The binder covers a patch of helices and loops on a peptidase M48 domain-containing protein from Bdellovibrionota. This surface mixes aromatic, aliphatic and charged side chains and includes the C-terminal end of the sequence shown, which may be one domain of the protein.

Target sequence: MNYLFTLILILSTSSSLASFKNFDYKSNRTTKYPVISKRVFQRTVEKMGEEFSYLADSFNEKLLTYASWIDPTYDQALARRWDSAQVLVYRGMAHRRELNRDALALVVCHELGHLYAGHPLKNENDFIAAEGQADYFATKHCIRKALAIFDKKNIEERAIEASKAVGEFLANNWGHKHPRIDTPDESVVEATNLSYPTPQCRFDTYMAGLKGELRPRCWYVEN

Starting binder, a 123-residue nanobody (VHH): AVQLQASGGGFVQPGGSLRLSCAASGFILLLYAVGWFRQAPGKEREFVSAISWDGGSTYYADSVKGRFTISRDNSKNTVYLQMNSLRAEDTATYYCAAGMADDATNERNMQYWGQGTQVTVSS

A model of the two together, with the target as the first chain:
């Protein structure tokens, strides 16, 4: 994981003895056996690529999705815009005890948000939305449709539970407390954070998207 | 380039009609709620009408209810404001704006703003 918050923690730990603890901590967070089967993992990413391809049509581009089943410890997902728009999801995500199929769908929604959610952007050249914007898109426009691909029951409850699961995943990666509905991040930033908000702020952003509310001030400032 | 373009303003007599258009380019308008706002000289900009991203909810200021109708055509990436029974007090510059939050009546929620189009209602 190569994100700014992770780099800050790694820089503080890589200059000291924390490198041993980080390595042991990282090896403990992916399970020996997948908690999401290979078939379900690859099917979820594939079906979401099909379902959301209409967004790429609006950009006059092609959307490609890739679900790697190679390294069970590489727990990453990313989006990029090359000759095509691409969402890549790696096997280690299926080896995280926090995640299930519904949570995986939210992760894919977040990556689609990087490509299609618009401003604020973290990368102007490739038209890549900031982390908070991708989080907001993920629940505002994507998750309900994504969940309905597989099971149309209890969509609202499942969207909330997926948000909690991904929130726990993010918090565990960073060594933070798990986000909660009753502990919103009430901080107010002076400038829009184009990088990674705190796990609680990201969870609050998921909840704001589900409710159609404003992007939270813990990361976003309107112009 | 990302743009909203408001158009369709002009001169009209009281009781007349105009149709304003808000067309998006460089982004997907169907993901956005759209609001119309207006500003007369010397006054603060005020809410006129809004439509949700899916078209399921429409909103109107009390001063325009029953006279104005908002609609959207996602195949043309465009939102319309049909203004009927126009009055002198409707004279203003009209702006369209787009945002992802459901409450498109609040300027604070807007990500993109169009240039204004002038509407003048006089005898």
């Amino acid at each position: 994981m190569n994100y700014l918050f992770t780099l800050i923690l790694i820089l503080s730990t890589s200059s000291s003895l924390a490198s041993f603890k980080n390595f042991d901590y990282k090896s403990n967070r992916t399970t020996k056996y997948p908690v999401i089967s290979k078939r379900v993992f690859q099917r979820t990413v594939e079906k979401m690529g099909e379902e959301f391809s209409y967004l790429a049509d609006s950009f006059n581009e092609k959307l490609l999705t890739y679900a790697s089943w190679i390294d069970p410890t590489y727990d990453q997902a990313l989006a990029r815009r090359w000759d095509s728009a691409q969402v890549l999801v790696y096997r280690g995500m299926a080896h995280r005890r926090e995640l299930n199929r519904d949570a995986l769908a939210l992760v894919v929604c977040h990556e689609l948000g990087h490509l299609y959610a618009g401003h604020p952007l973290k990368n102007e050249n490739d038209f890549i939305a900031a982390e908070g914007q991708a989080d907001y898109f993920a629940t505002k426009h994507c998750i309900r449709k994504a969940l309905a691909i597989f099971d149309k029951k209890n969509i609202e409850e499942r969207a909330i539970e997926a948000s909690k699961a991904v929130g726990e995943f993010l918090a565990n990666n960073w060594g933070h407390k798990h986000p909660r509905i009753d502990t919103p991040d009430e901080s107010v930033v002076e400038a829009t954070n184009l990088s990674y908000p705190t796990p609680q702020c990201r969870f609050d952003t998921y909840m704001a998207g589900l409710k159609g509310e404003l992007r939270p001030r813990c990361w976003y400032v309107e112009n | 380039a990302v743009q909203l373009q408001a158009s369709g303003g002009g001169f009209v007599q009281p009781g007349g009609s105009l149709r304003l258009s808000c067309a998006a380019s460089g982004f997907i308008l169907l993901l956005y709620a759209v609001g119309w706002f207006r500003q007369a000289p010397g006054k603060e900009r005020e809410f006129v009408s809004a439509i949700s991203w899916d078209g399921g909810s429409t909103y109107y200021a009390d001063s325009v209810k029953g006279r104005f109708t908002i609609s959207r055509d996602n195949s043309k990436n465009t939102v319309y404001l049909q203004m009927n029974s126009l009055r002198a007090e409707d004279t203003a510059t009209y702006y369209c704006a787009a945002g992802m939050a459901d409450d498109a009546t609040n300027e604070r929620n807007m990500q993109y703003w169009g240039q204004g189009t002038q509407v003048t209602v006089s005898s």

All structures and binding effects here are inferred by computation, and none is measured. Numbering runs sequentially along each chain and follows no antibody scheme. Each mutant carries one edit to the baseline, meaning the best binder so far, and is compared with it.

## Mutant 1: L31A

L31A, in CDR1, is predicted to be deleterious. Neither the starting binder nor the mutant can be placed reliably on the target, so contacts cannot explain the result. Losing most of leucine's hydrophobic surface is a possible cause.

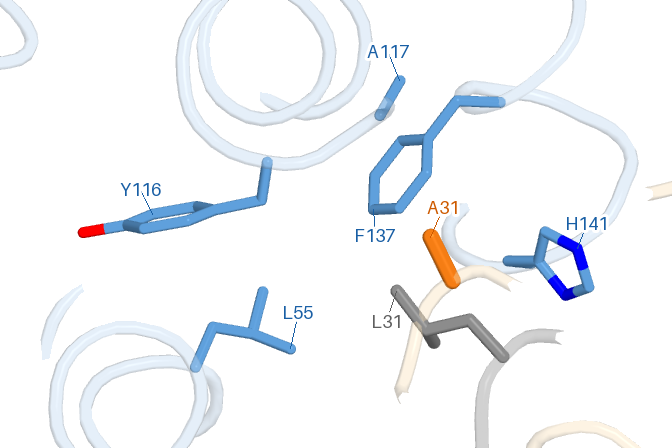
L31A, with the old side chain in gray, the new one in orange, and target residues including Leu55, Phe137 and His141 in blue. The close-ups each come from a single predicted structure, whose polar contacts are dashed; the text counts only contacts that most of the models share.

## Mutant 2: M100S

With M100S in CDR3, the modelled interaction gets weaker. The binding geometry is uncertain before and after, but a short, polar serine may be a poor substitute for a long, nonpolar methionine.

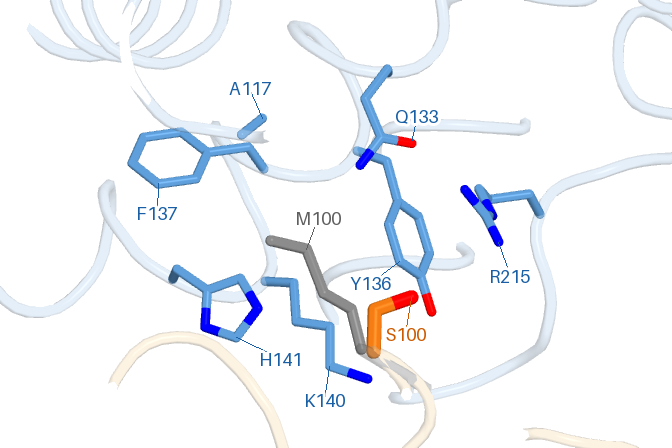
M100S with target residues including Ala117, Tyr136, Phe137 and His141.

## Mutant 3: D102Y

The CDR3 edit D102Y is predicted to be deleterious. It trades a small acidic group for a bulky aromatic ring, and without a dependable pose the effects of charge and size cannot be separated.

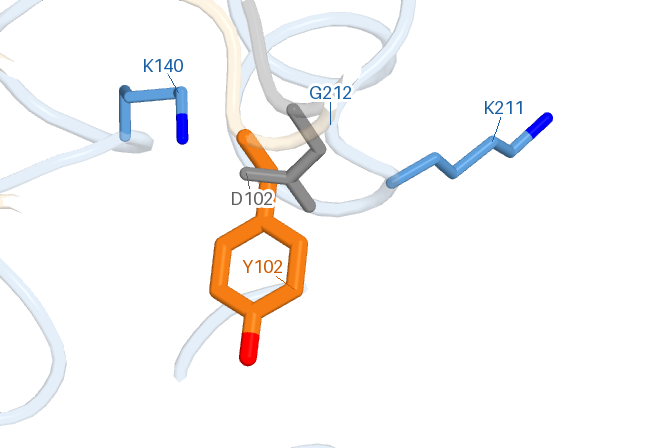
D102Y with target Lys140, Lys211 and Gly212.

## Mutant 4: D102S

D102S weakens the modelled interaction too, and the pose remains unresolved. Since both a small and a large neutral residue fare worse than aspartate, the negative charge may be what matters.

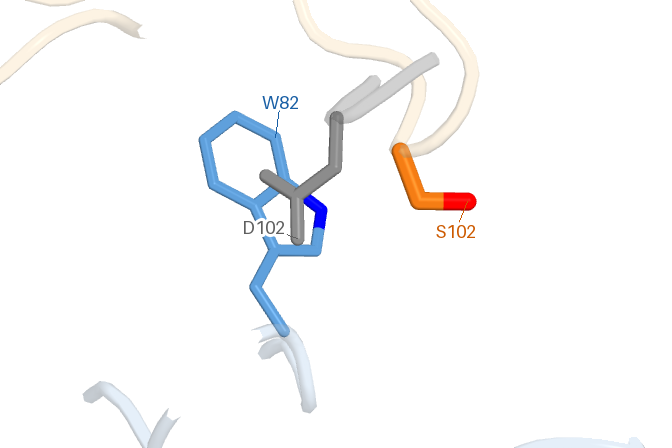
D102S with target Trp82, the old binder superimposed on the new pose.

## Mutant 5: R108S

Further along CDR3, R108S is predicted to be deleterious. Serine lacks arginine's reach and positive charge, though there are no trustworthy contacts to tie the loss to either.

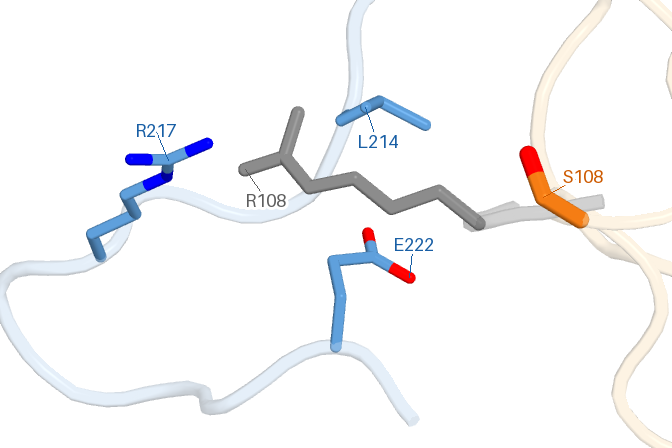
R108S with target Leu214, Arg217 and Glu222.

## Mutant 6: L31Y

The modelled interaction gets weaker with L31Y, again with no reliable placement. Taken with L31A, this suggests that the position prefers a medium-sized aliphatic side chain to a smaller or an aromatic one.

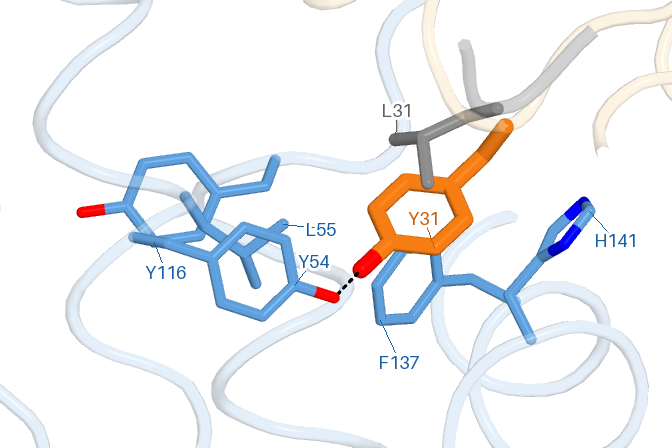
L31Y with target residues including Tyr54, Phe137 and His141.

## Mutant 7: R108D

R108D, a charge reversal, is predicted to be deleterious, so the starting binder is still the baseline. The contacts are unresolved, but both replacements of binder Arg108 remove a long cationic side chain, which may be their shared drawback.

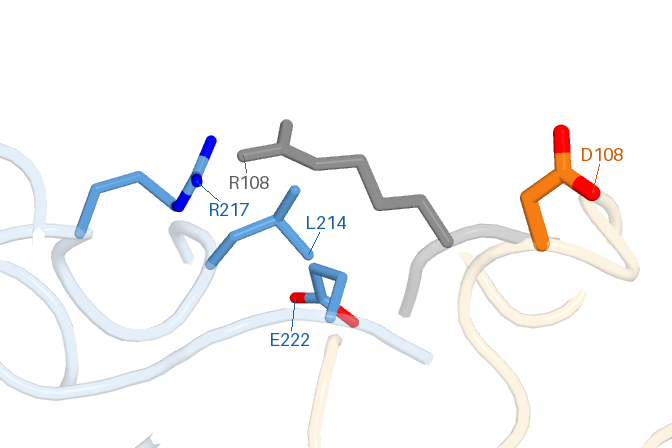
R108D with target Leu214, Arg217 and Glu222.

## Mutant 8: Q111D

With Q111D in CDR3, the modelled interaction gets stronger. The binder, previously of uncertain placement, now takes a defined pose in which its Asp111 forms a salt bridge with target Arg215. Replacing a neutral amide with a carboxylate plausibly anchors CDR3 to this target loop. Q111D is carried forward.

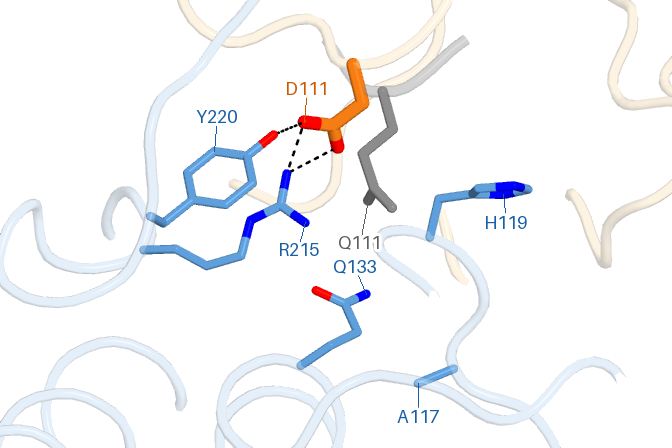
Q111D with target residues including His119, Arg215 and Tyr220.

## Mutant 9: A101K

A101K, in CDR3, is predicted to be strongly deleterious. In the baseline, binder Ala101 rests against target Leu214, whereas the mutant has no well-defined pose. A long, charged lysine probably fits poorly where a methyl group meets a hydrophobic side chain.

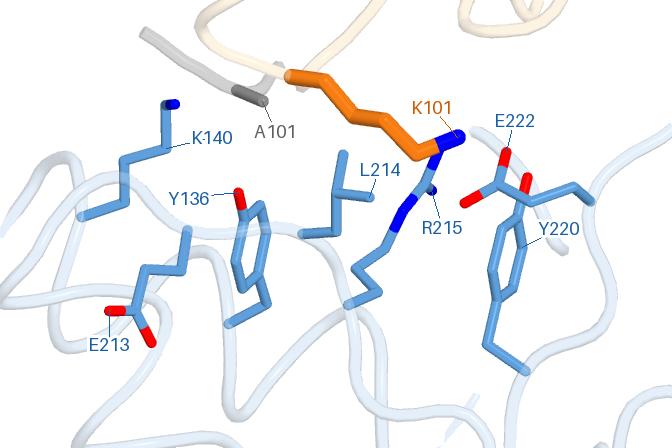
A101K with target residues including Tyr136, Lys140, Leu214 and Arg215.

## Mutant 10: N109R

The CDR3 edit N109R makes the modelled interaction weaker. Binder Asn109 lies against target Leu214. Arginine keeps that contact and adds packing and a salt bridge with target Glu222, while binder Met100 gains contact with target Lys140. These gains do not explain the result, and they show that an extra salt bridge need not improve a design.

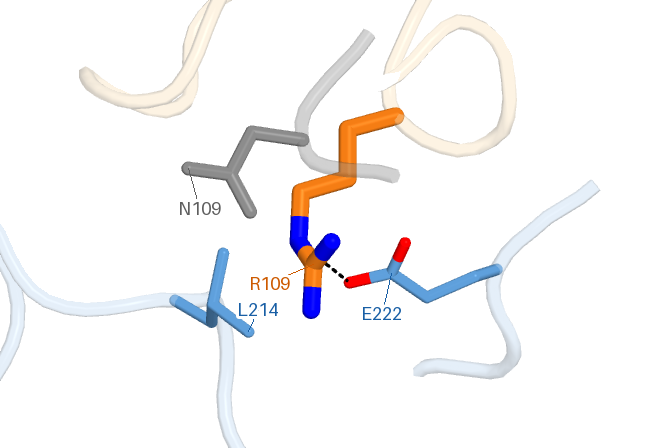
N109R with target Leu214 and Glu222.

## Mutant 11: L30M

L30M, in CDR1, is predicted to be beneficial. Leucine only grazes target Tyr54, Leu55 and Ser58, while methionine settles against Tyr54. Its flexible, unbranched chain and polarizable sulfur may suit the aromatic ring better. L30M joins Q111D in the baseline.

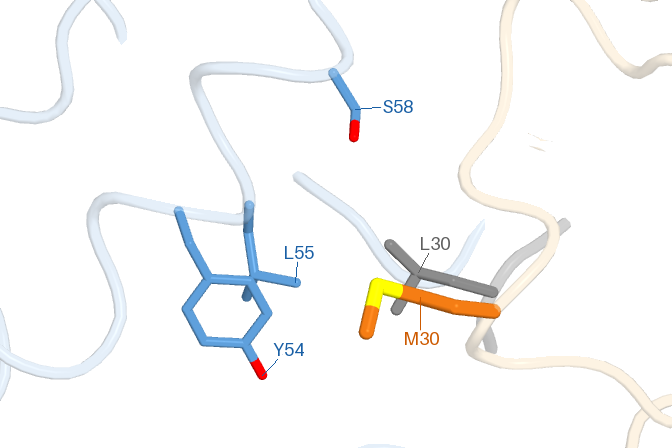
L30M with target Tyr54, Leu55 and Ser58.

## Mutant 12: N109V

The modelled interaction gets much weaker with N109V. Valine keeps the contact with target Leu214 and also meets target Glu222, so the contacts offer no explanation. As arginine is also unfavorable here, asparagine may support a CDR3 conformation that neither replacement maintains.

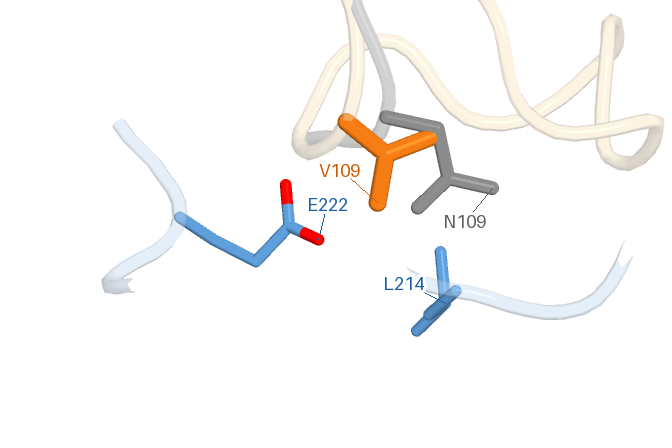
N109V with target Leu214 and Glu222.

## Mutant 13: G26F

G26F, in CDR1, is predicted to be deleterious. Glycine makes only glancing contact with target Phe59 and Phe127, and phenylalanine packs against both. The added packing does not account for the outcome; one possibility is that the loop needs glycine's backbone freedom.

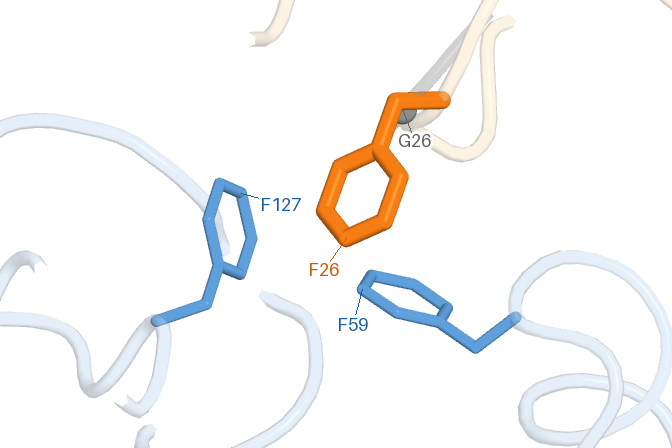
G26F with target Phe59 and Phe127.

## Mutant 14: A101G

A101G weakens the modelled interaction. Alanine's packing against target Leu214 gives way to a faint contact with target Tyr136. Binder Asp102 loses its backbone hydrogen bond with target Gly212, although the backbone of binder Met110 gains one to target Asn223. Together with A101K, this suggests that alanine is large enough to pack and steady the loop, yet small enough to fit.

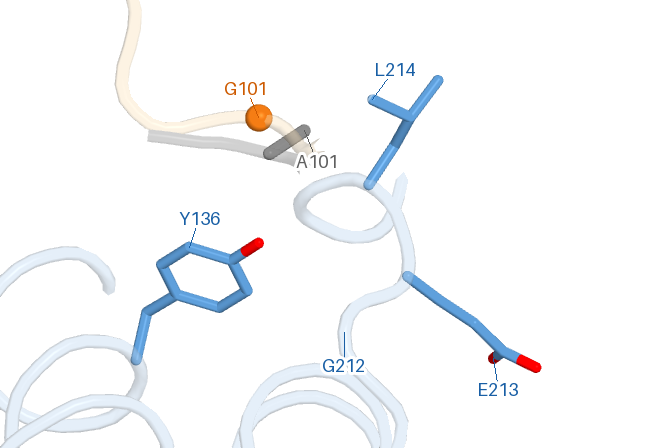
A101G with target Tyr136, Gly212, Glu213 and Leu214.

## Mutant 15: G99I

With G99I in CDR3, the modelled interaction gets much stronger. Glycine has no persistent target contact, and isoleucine only brushes target Leu214. Elsewhere, binder Met100 gains packing against target Phe137 and binder Asn109 against target Glu222, while binder Asp111 loses a hydrogen bond to target Tyr220. The benefit is probably indirect, with the β-branched residue restricting the loop and positioning its neighbors. G99I is added to the baseline.

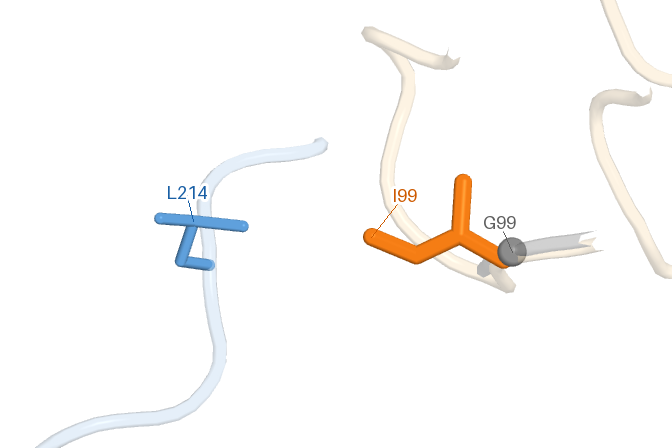
G99I with target Leu214.

## Mutant 16: L31N

L31N is predicted to be strongly deleterious. In the baseline, binder Leu31 sits against target Phe137 and His141, and its backbone hydrogen-bonds to that histidine. With asparagine, the binder can no longer be placed reliably. Asparagine is similar in size but polar, so alongside alanine and tyrosine it points to a need for both leucine's shape and its hydrophobicity.

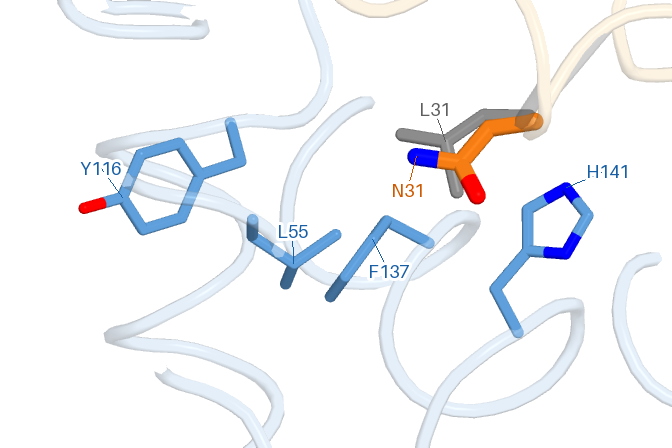
L31N superimposed on the earlier design's pose, with target Leu55, Tyr116, Phe137 and His141.

## Mutant 17: I28T

The CDR1 edit I28T leaves the modelled interaction much weaker. Isoleucine nestles among target Leu55, Ser58, Phe59 and Tyr116, while threonine only skims the last three. Binder Phe27 gains packing against target Phe127, but in CDR3, Ala101 loses contact with target Leu214, and Asp102 loses its packing and backbone hydrogen bond with target Gly212. A smaller, more polar residue in this largely hydrophobic patch appears to unsettle both loops.

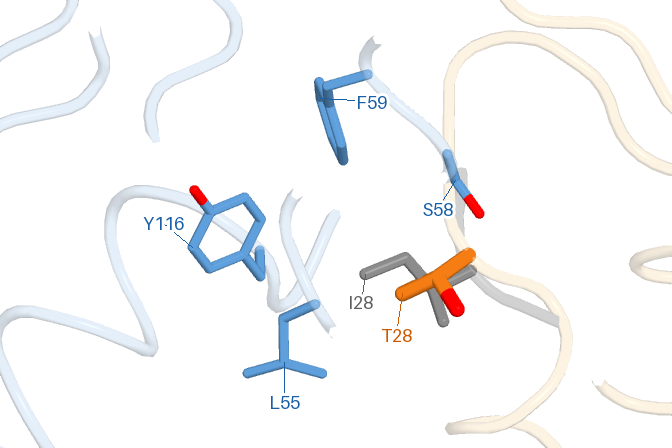
I28T with target Leu55, Ser58, Phe59 and Tyr116.

## The best design

Mutant 15, carrying L30M, G99I and Q111D, is the best overall. Its modelled interaction is much stronger than that of the starting binder, and its interface is predicted with confidence.

Final sequence: AVQLQASGGGFVQPGGSLRLSCAASGFILMLYAVGWFRQAPGKEREFVSAISWDGGSTYYADSVKGRFTISRDNSKNTVYLQMNSLRAEDTATYYCAAIMADDATNERNMDYWGQGTQVTVSS

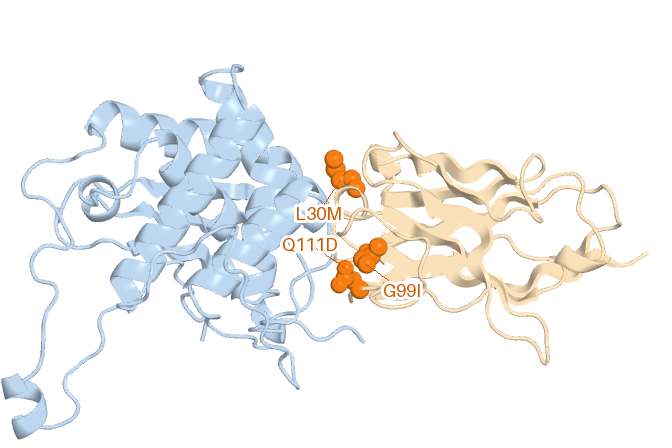
The final complex, with the target in pale blue, the binder in pale orange and the side chains that differ from the start as orange spheres.

## What this target wants from a binder

Against the target's helices, the predictions favor hydrophobic side chains. Binder Ile28 covers the patch around target Leu55, Phe59 and Tyr116, binder Met30 meets target Tyr54, and binder Leu31 and Met100 share target Phe137 and His141.

They also favor complementary charges in CDR3: Asp102 for target Lys140, Arg108 for target Glu222 and Asp111 for target Arg215. Around target Leu214, the preferred binder residues are a small Ala101, Asn109 and Ile99, the last probably for shaping the loop. Binder Val2, Tyr32, Trp53 and Tyr112 contact target Phe127, Ala117, His141 and His119, respectively, but no mutant tests them.

The predictions argue against polar replacements at binder positions 28, 31 and 100, against shrinking or enlarging 31 or 101, and against removing the charges at 102 and 108. They also disfavor phenylalanine at 26 and arginine or valine at 109, even though each adds contact with the target.